Nanobody design against a putative quinol monooxygenase from Marinifilaceae

Target sequence: MKDQKISIVARILVREGEADTVKAELLKLADLSKSDKGCINYDLHQDKENSNLFFVYENWKNPDALQKHVESTHFTEYMKATELATEEFVVNKMIHIA

Starting nanobody sequence: QVQLQESGGGLVQAGGSLRLSCAVSGSNFRDNDYGWYRQAPGKQREFVASITSGGTTNYRDSVKGRFTISRDNAKNTVYLQMNSLKPEDTAVYYCNARSYAGGNRFKFRNYWGQGTQVTVSS

Structure prediction before any mutation:
Amino acid sequence: MKDQKISIVARILVREGEADTVKAELLKLADLSKSDKGCINYDLHQDKENSNLFFVYENWKNPDALQKHVESTHFTEYMKATELATEEFVVNKMIHIA
Amino acid sequence: QVQLQESGGGLVQAGGSLRLSCAVSGSNFRDNDYGWYRQAPGKQREFVASITSGGTTNYRDSVKGRFTISRDNAKNTVYLQMNSLKPEDTAVYYCNARSYAGGNRFKFRNYWGQGTQVTVSS
Repeated sequence: MKDQKISIVARILVREGEADTVKAELLKLADLSKSDKGCINYDLHQDKENSNLFFVYENWKNPDALQKHVESTHFTEYMKATELATEEFVVNKMIHIA
Repeated sequence: QVQLQESGGGLVQAGGSLRLSCAVSGSNFRDNDYGWYRQAPGKQREFVASITSGGTTNYRDSVKGRFTISRDNAKNTVYLQMNSLKPEDTAVYYCNARSYAGGNRFKFRNYWGQGTQVTVSS
């Protein structure tokens, strides 16, 4: 139970005019996050019809790996750099069921 | 969803006062953090003041002692009392709400009003 894989979908809606700035920060975050211990994948997506909308699909080996990721310098610096430009930030923690 | 409506902006002489109001609808007013931001033409939007759901306030250094943010939970309204206004305070003022789902810092939404113009003349 305590070592159960955690799947993540993060939805990030960016304020009008800020998409290029936040995209650059997301690309940096994604590159660094792929090397975090216990990161299985870290896949950044931009919505095809709304350029201000991003999704990240992630899998983490266990809850401890995810916790260390969110405590990392690169995650904390991403949040500081983008939180004013971010209209919505929603992380769904999921289990794989099919 | 949170909807924000600012009012109370206008033209005022330097040294004067204005009170901005931000009417909040669409969700539980008490649980949100609120702030005021401002933007002058050609400049980035900048922080002015904030108030947490617990009532803790914070201010940009240049407005401390002159501006006071407050919230009225009975009226679902956030206020910015602006005293001793200076020409440098001229800007569009925006109300901001940050809503956290269950206090989770990884589930938040920012909401913005459309802004109210404040013009301070000498």

The site combines a target strand, Glu87 to Asn92, with nearby helical residues Val70, Phe75, Met79, Glu83 and Leu84 and loop residues Arg15 and Thr86. The nanobody's CDR3 loop runs along this strand, pairing backbone to backbone through its Phe106, Phe108 and Asn110, while its Lys107 rests on the target's Val90. In the binder's framework, Tyr37 lies against the target's Leu84, and Arg45 sits near the like-charged Arg15.

Every structure and binding outcome here is computed, and none is measured. Numbering runs sequentially along each chain and follows no antibody scheme. All changes are to the binder, and each step is compared with the baseline, the best design up to that point.

Step 1 combines Arg109Gly and Asn110Tyr. Arg109 lies against the target's Glu88 and forms a salt bridge with it, while Asn110 hydrogen bonds to the target backbone at Glu83, Thr86 and Glu87. If these changes are applied, predicted binding drops sharply. The variant has no reliable placement on the target, so its contacts are unknown. Glycine gives up the charge pair and tyrosine may be too bulky to replace a small amide, but their effects cannot be separated.

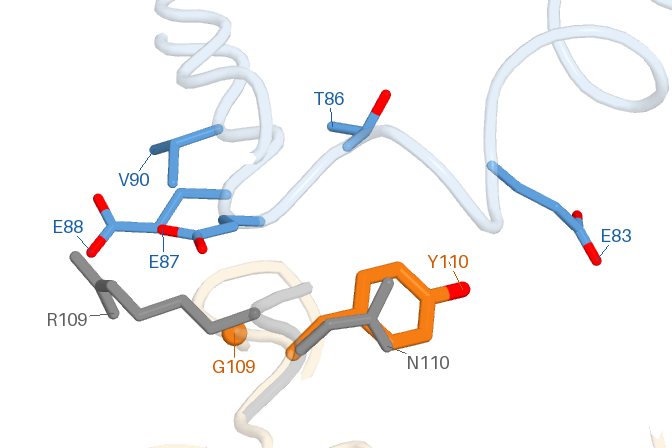
Arg109Gly and Asn110Tyr overlaid on the baseline pose near the target's Glu83, Thr86, Glu87 and Glu88, with old side chains gray, new ones orange and target residues blue. Here and below, any dashes link polar atoms that lie close in one sampled model; only those that persist from model to model count as bonds in the text.

Step 2 pairs Phe108Gly with Arg109Tyr. Phe108 nestles against the target's Met79, Thr86 and Phe89, and Arg109 pairs with its Glu88. The predicted consequence is much weaker binding, with no dependable pose. Glycine probably leaves the largely hydrophobic patch unfilled and loosens the strand, while tyrosine cannot supply the positive charge.

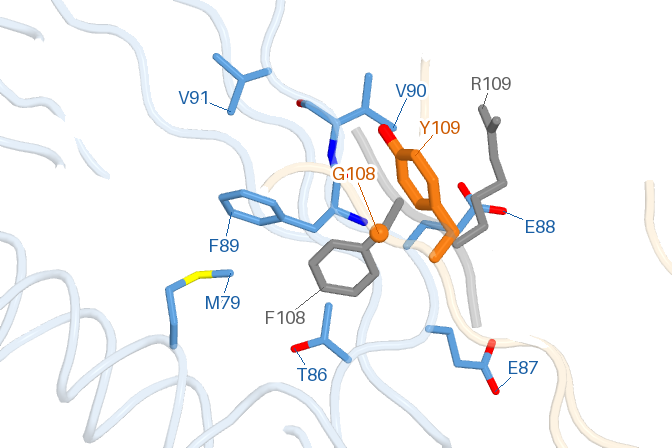
Phe108Gly and Arg109Tyr overlaid on the baseline pose beside the target's Met79, Thr86, Glu88 and Phe89.

Step 3 tries Phe108Glu and Arg109Asn, replacing the same ring on the target's Met79 and Phe89 and the same bridge to Glu88. This variant's computed affinity is far below the baseline's, and its position is uncertain. Trading a cation for a neutral amide while adding an acid plausibly suits this already acidic surface poorly.

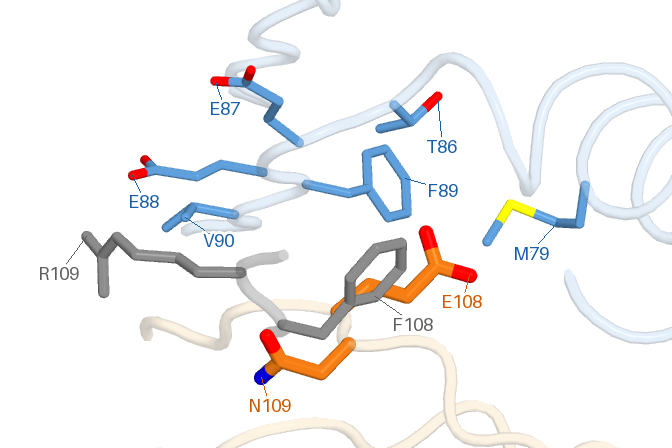
Phe108Glu and Arg109Asn with the target's Met79, Thr86, Glu88 and Phe89.

Step 4 introduces Arg105Ile and Phe106Ser. Arg105 only grazes the target's Val70 and Phe89, whereas Phe106 sits against Val70, Phe75, Phe89 and Val91. With both introduced, binding is expected to weaken, and no clear pose emerges. Small, polar serine is the likelier cause because it removes more hydrophobic contact, though neither change is tested alone.

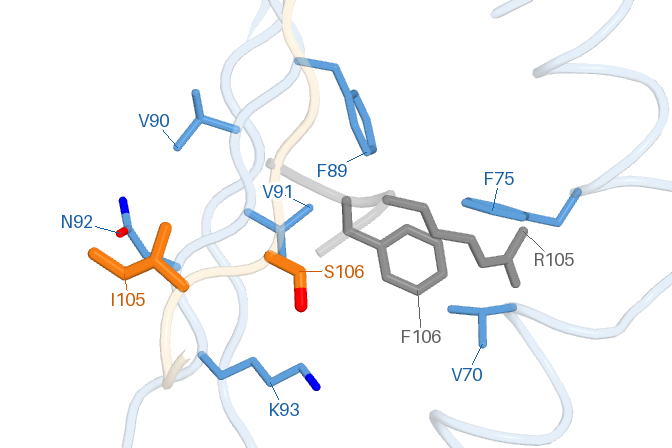
Arg105Ile and Phe106Ser among the target's Val70, Phe75, Phe89 and Val91.

Step 5 makes Phe108Glu by itself, replacing the ring that touches the target's Met79, Thr86 and Phe89. Predicted binding goes down steeply, and the binder cannot be placed with confidence. This change is therefore damaging even with the binder's Arg109 intact, probably because a carboxylate is costly to bury against methionine and phenylalanine.

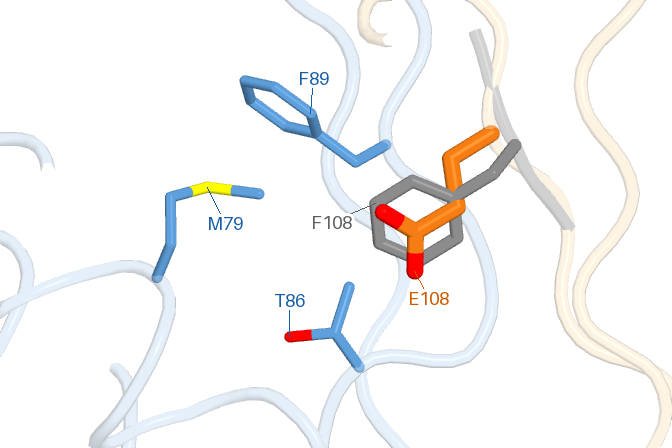
Phe108Glu facing the target's Met79, Thr86 and Phe89.

Step 6 is Phe108His, which offers a different ring to those same three target residues. The modelled result is greatly weakened binding, without a trustworthy pose. Aromatic character alone seems insufficient, as histidine is both smaller and more polar than phenylalanine.

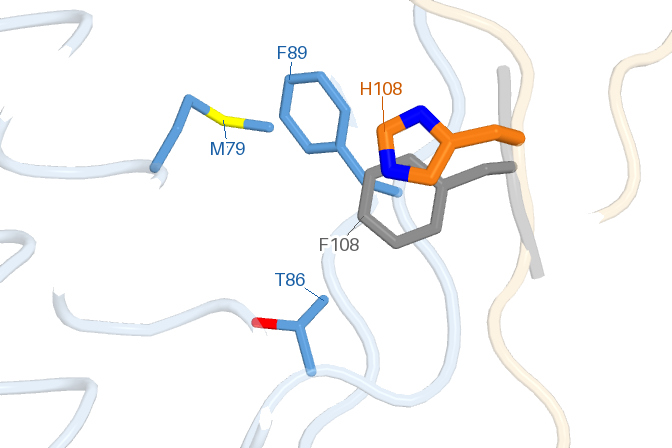
Phe108His next to the target's Met79, Thr86 and Phe89.

Step 7 combines Arg98Met and Phe108Lys. Arg98 forms a salt bridge with the target's Glu83, and Phe108 covers the patch around Met79. The variant's predicted affinity is lower than the baseline's, and its pose is unresolved. Methionine cannot form the salt bridge, and lysine puts a flexible, charged chain where a flat ring was. Either could account for the loss.

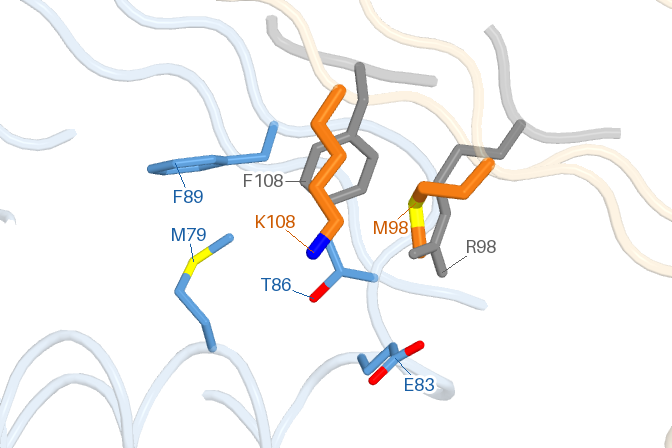
Arg98Met and Phe108Lys near the target's Met79, Glu83, Thr86 and Phe89.

Step 8 brings in Arg98Tyr and Arg105Trp, replacing the arginine paired with the target's Glu83 and the one that brushes Val70 and Phe89. If both are introduced, binding is predicted to weaken greatly. With no reliable pose, it is unclear whether the missing charge pair or the added bulk matters more.

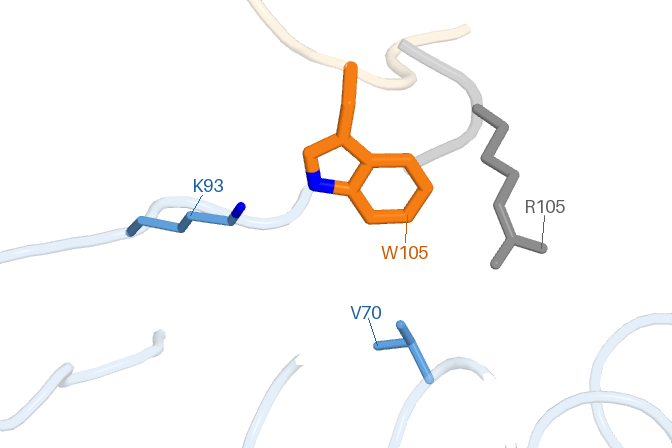
Arg105Trp overlaid on the baseline pose near the target's Val70 and Lys93.

Step 9 applies Arg98Lys and Arg109His to the residues that bridge to the target's Glu83 and Glu88, respectively. Computed binding falls a long way, and the complex has no well-defined arrangement. Lysine keeps the charge but lacks arginine's broad hydrogen-bonding head, and histidine is shorter and mostly neutral. Both bridges may suffer, although the pair cannot show whether lysine alone would be tolerated.

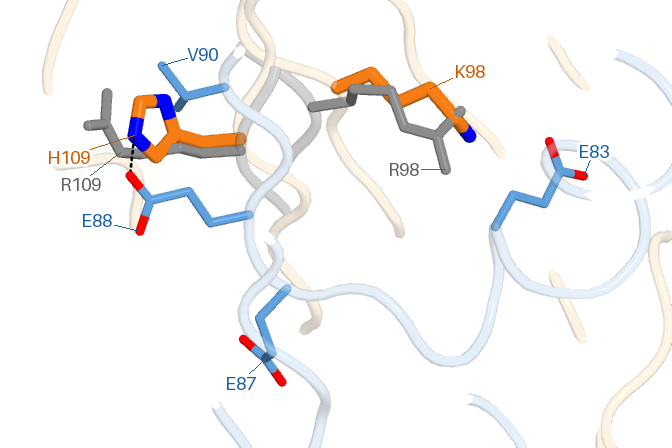
Arg98Lys and Arg109His with the target's Glu83 and Glu88.

Step 10 is Phe108Ile, an aliphatic replacement for the ring on the target's Met79, Thr86 and Phe89. The expected consequence is a large loss of binding, again without a dependable pose. Hydrophobicity alone also seems insufficient, perhaps because a short, branched side chain cannot span the patch.

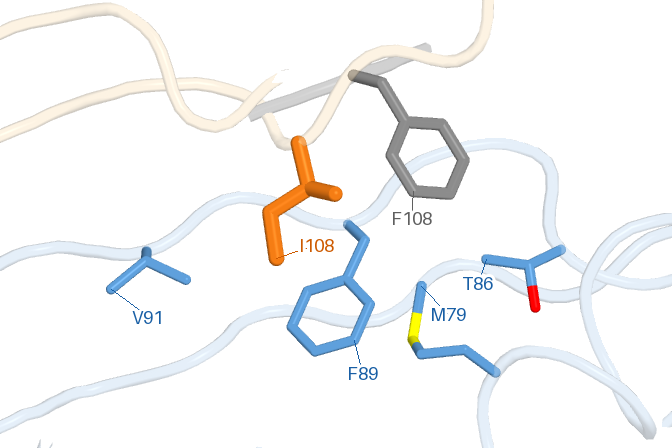
Phe108Ile beside the target's Met79, Thr86, Phe89 and Val91.

Step 11 is Phe108Trp, which changes the ring facing the target's Met79, Thr86 and Phe89. This variant's predicted affinity is far above the baseline's. Tryptophan keeps all three contacts and the backbone hydrogen bond to Phe89, and also reaches the target's Glu83. Its broad indole probably fills the space between helix and strand more completely, which fits the losses seen with smaller or more polar residues. The Trp108 design becomes the baseline.

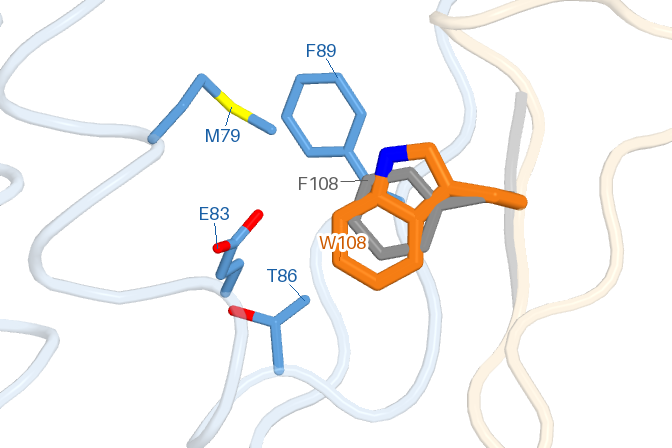
Phe108Trp among the target's Met79, Glu83, Thr86 and Phe89.

Step 12 makes Arg98Tyr alone, at the residue salt-bridged to the target's Glu83. If it is introduced, modelled binding weakens sharply, and the pose becomes uncertain. Even with Trp108 present, the binder appears to need this charge pair, or else has no room for a ring here. The baseline keeps Arg98.

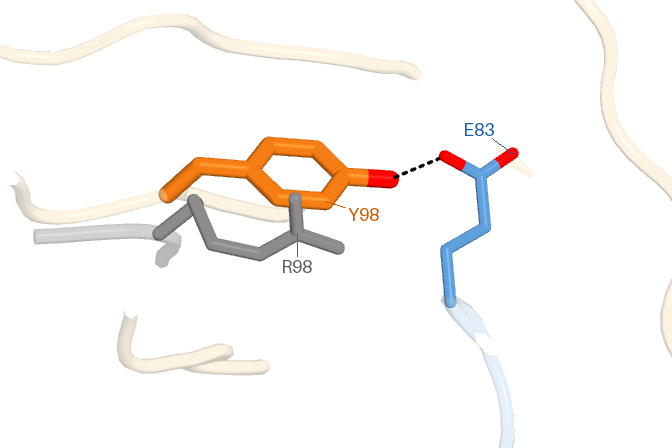
Arg98Tyr near the target's Glu83.

Step 13 combines Ala101Arg with the reversion Trp108Phe. Ala101 has no consistent target contact, while Trp108 touches the target's Met79, Glu83, Thr86 and Phe89. With both applied, predicted binding stays about level. Arg101 forms a salt bridge with the target's Glu88, and Phe108 loses the Glu83 contact. This variant differs from the starting design only by Ala101Arg, so the arginine appears to make up for the smaller ring. The baseline retains Ala101 and Trp108.

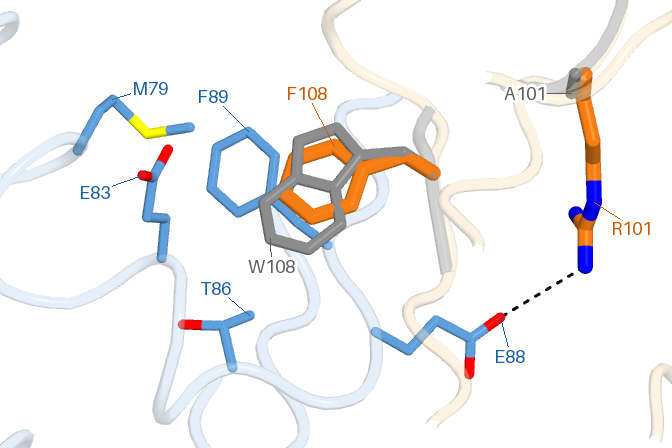
Ala101Arg and Trp108Phe with the target's Met79, Glu83, Glu88 and Phe89.

Step 14 pairs Ala101Tyr with Phe106Leu. Ala101 makes no lasting contact, and Phe106 lies against the target's Val70, Phe75, Phe89 and Val91. The computed consequence is stronger binding. Tyr101 hydrogen bonds to the target's Glu88 and rests on Glu88 and Val90. Leu106 gives up Phe89 but keeps the other contacts and the backbone bond to Val91. The new reach from position 101 is a plausible source of the gain, though the pair does not isolate it. Both changes join the baseline.

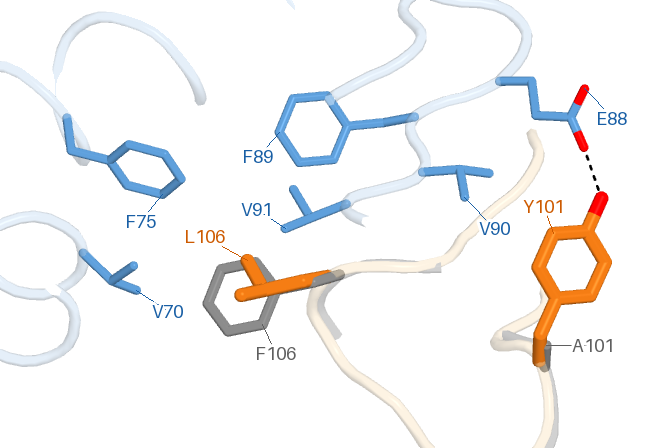
Ala101Tyr and Phe106Leu near the target's Val70, Phe75, Glu88, Val90 and Val91.

Step 15 introduces Arg105Pro and Asn110Gln. In this baseline Arg105 has no persistent target contact, and Asn110 hydrogen bonds to the target backbone at Glu83, Thr86 and Glu87. The variant's predicted affinity exceeds the baseline's. Gln110 makes the same hydrogen bonds, Pro105 stays off the target, and the binder's Leu106 loses its contact with the target's Phe75. These contacts do not explain the gain. Proline may stiffen the loop, or the longer amide may fit more comfortably. Both changes are carried forward.

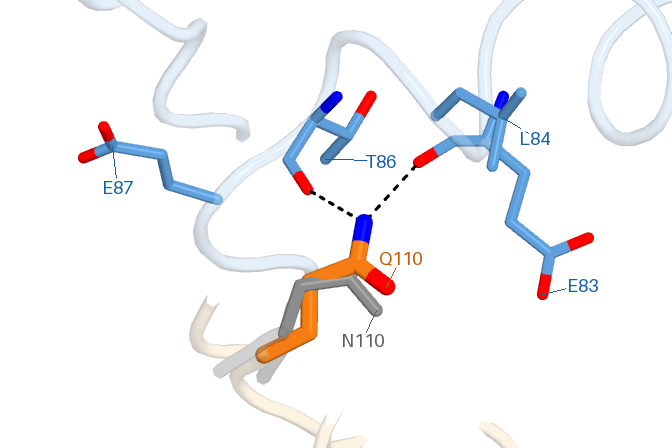
Asn110Gln beside the target's Glu83, Leu84, Thr86 and Glu87.

Step 16 is Leu106Ile, at a residue that now rests on the target's Val91 and hydrogen bonds to its backbone. If this change is introduced, binding is expected to weaken. Ile106 keeps both interactions, but the binder's Trp108 loses contact with the target's Met79. Branching closer to the backbone may shift the loop enough to disturb the tryptophan's seating. Leu106 stays.

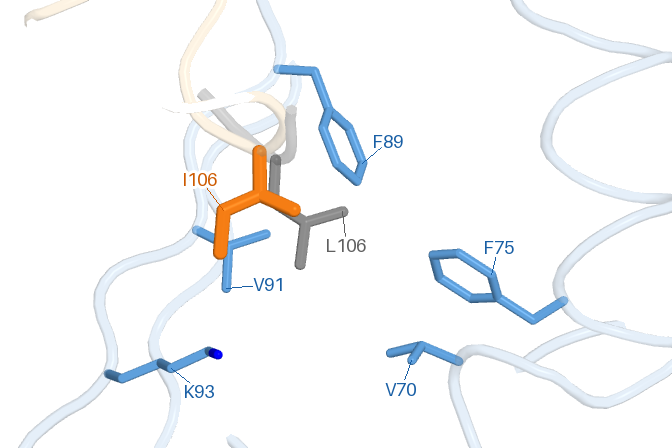
Leu106Ile among the target's Val70, Phe75, Phe89 and Val91.

The best design is the one from step 15, carrying Ala101Tyr, Arg105Pro, Phe106Leu, Phe108Trp and Asn110Gln. It is predicted to bind far better than the starting nanobody, with a confidently modelled interface in which framework residues Tyr37 and Trp112 both touch the target's Leu84.

Final nanobody sequence: QVQLQESGGGLVQAGGSLRLSCAVSGSNFRDNDYGWYRQAPGKQREFVASITSGGTTNYRDSVKGRFTISRDNAKNTVYLQMNSLKPEDTAVYYCNARSYYGGNPLKWRQYWGQGTQVTVSS

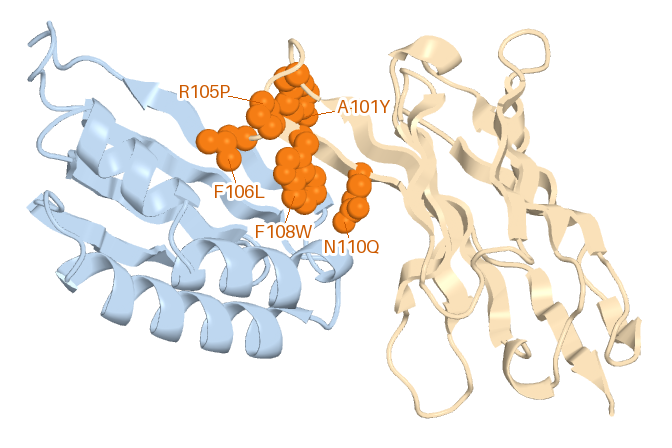
The whole final complex, with the target pale blue, the binder pale orange and side chains that differ from the start shown as orange spheres.

The predictions favor a CDR3 that pairs with the target backbone at Glu87, Phe89 and Val91 and places a large aromatic side chain at binder position 108. Tryptophan there, against the target's Met79, Glu83, Thr86 and Phe89, is the clearest single improvement. They also favor Arg98 opposite the target's Glu83 and Arg109 opposite Glu88, although Arg109 is only ever changed alongside another residue. Binder position 101 benefits from a side chain long enough to bond with the target's Glu88, such as arginine or tyrosine. On evidence from paired changes, position 106 suits a hydrophobic residue such as leucine, 110 suits an amide that bonds to the target backbone, and 105 accommodates proline. The changes they disfavor are smaller, more polar or charged residues at 108, isoleucine and probably serine at 106, and the loss of either salt-bridging arginine.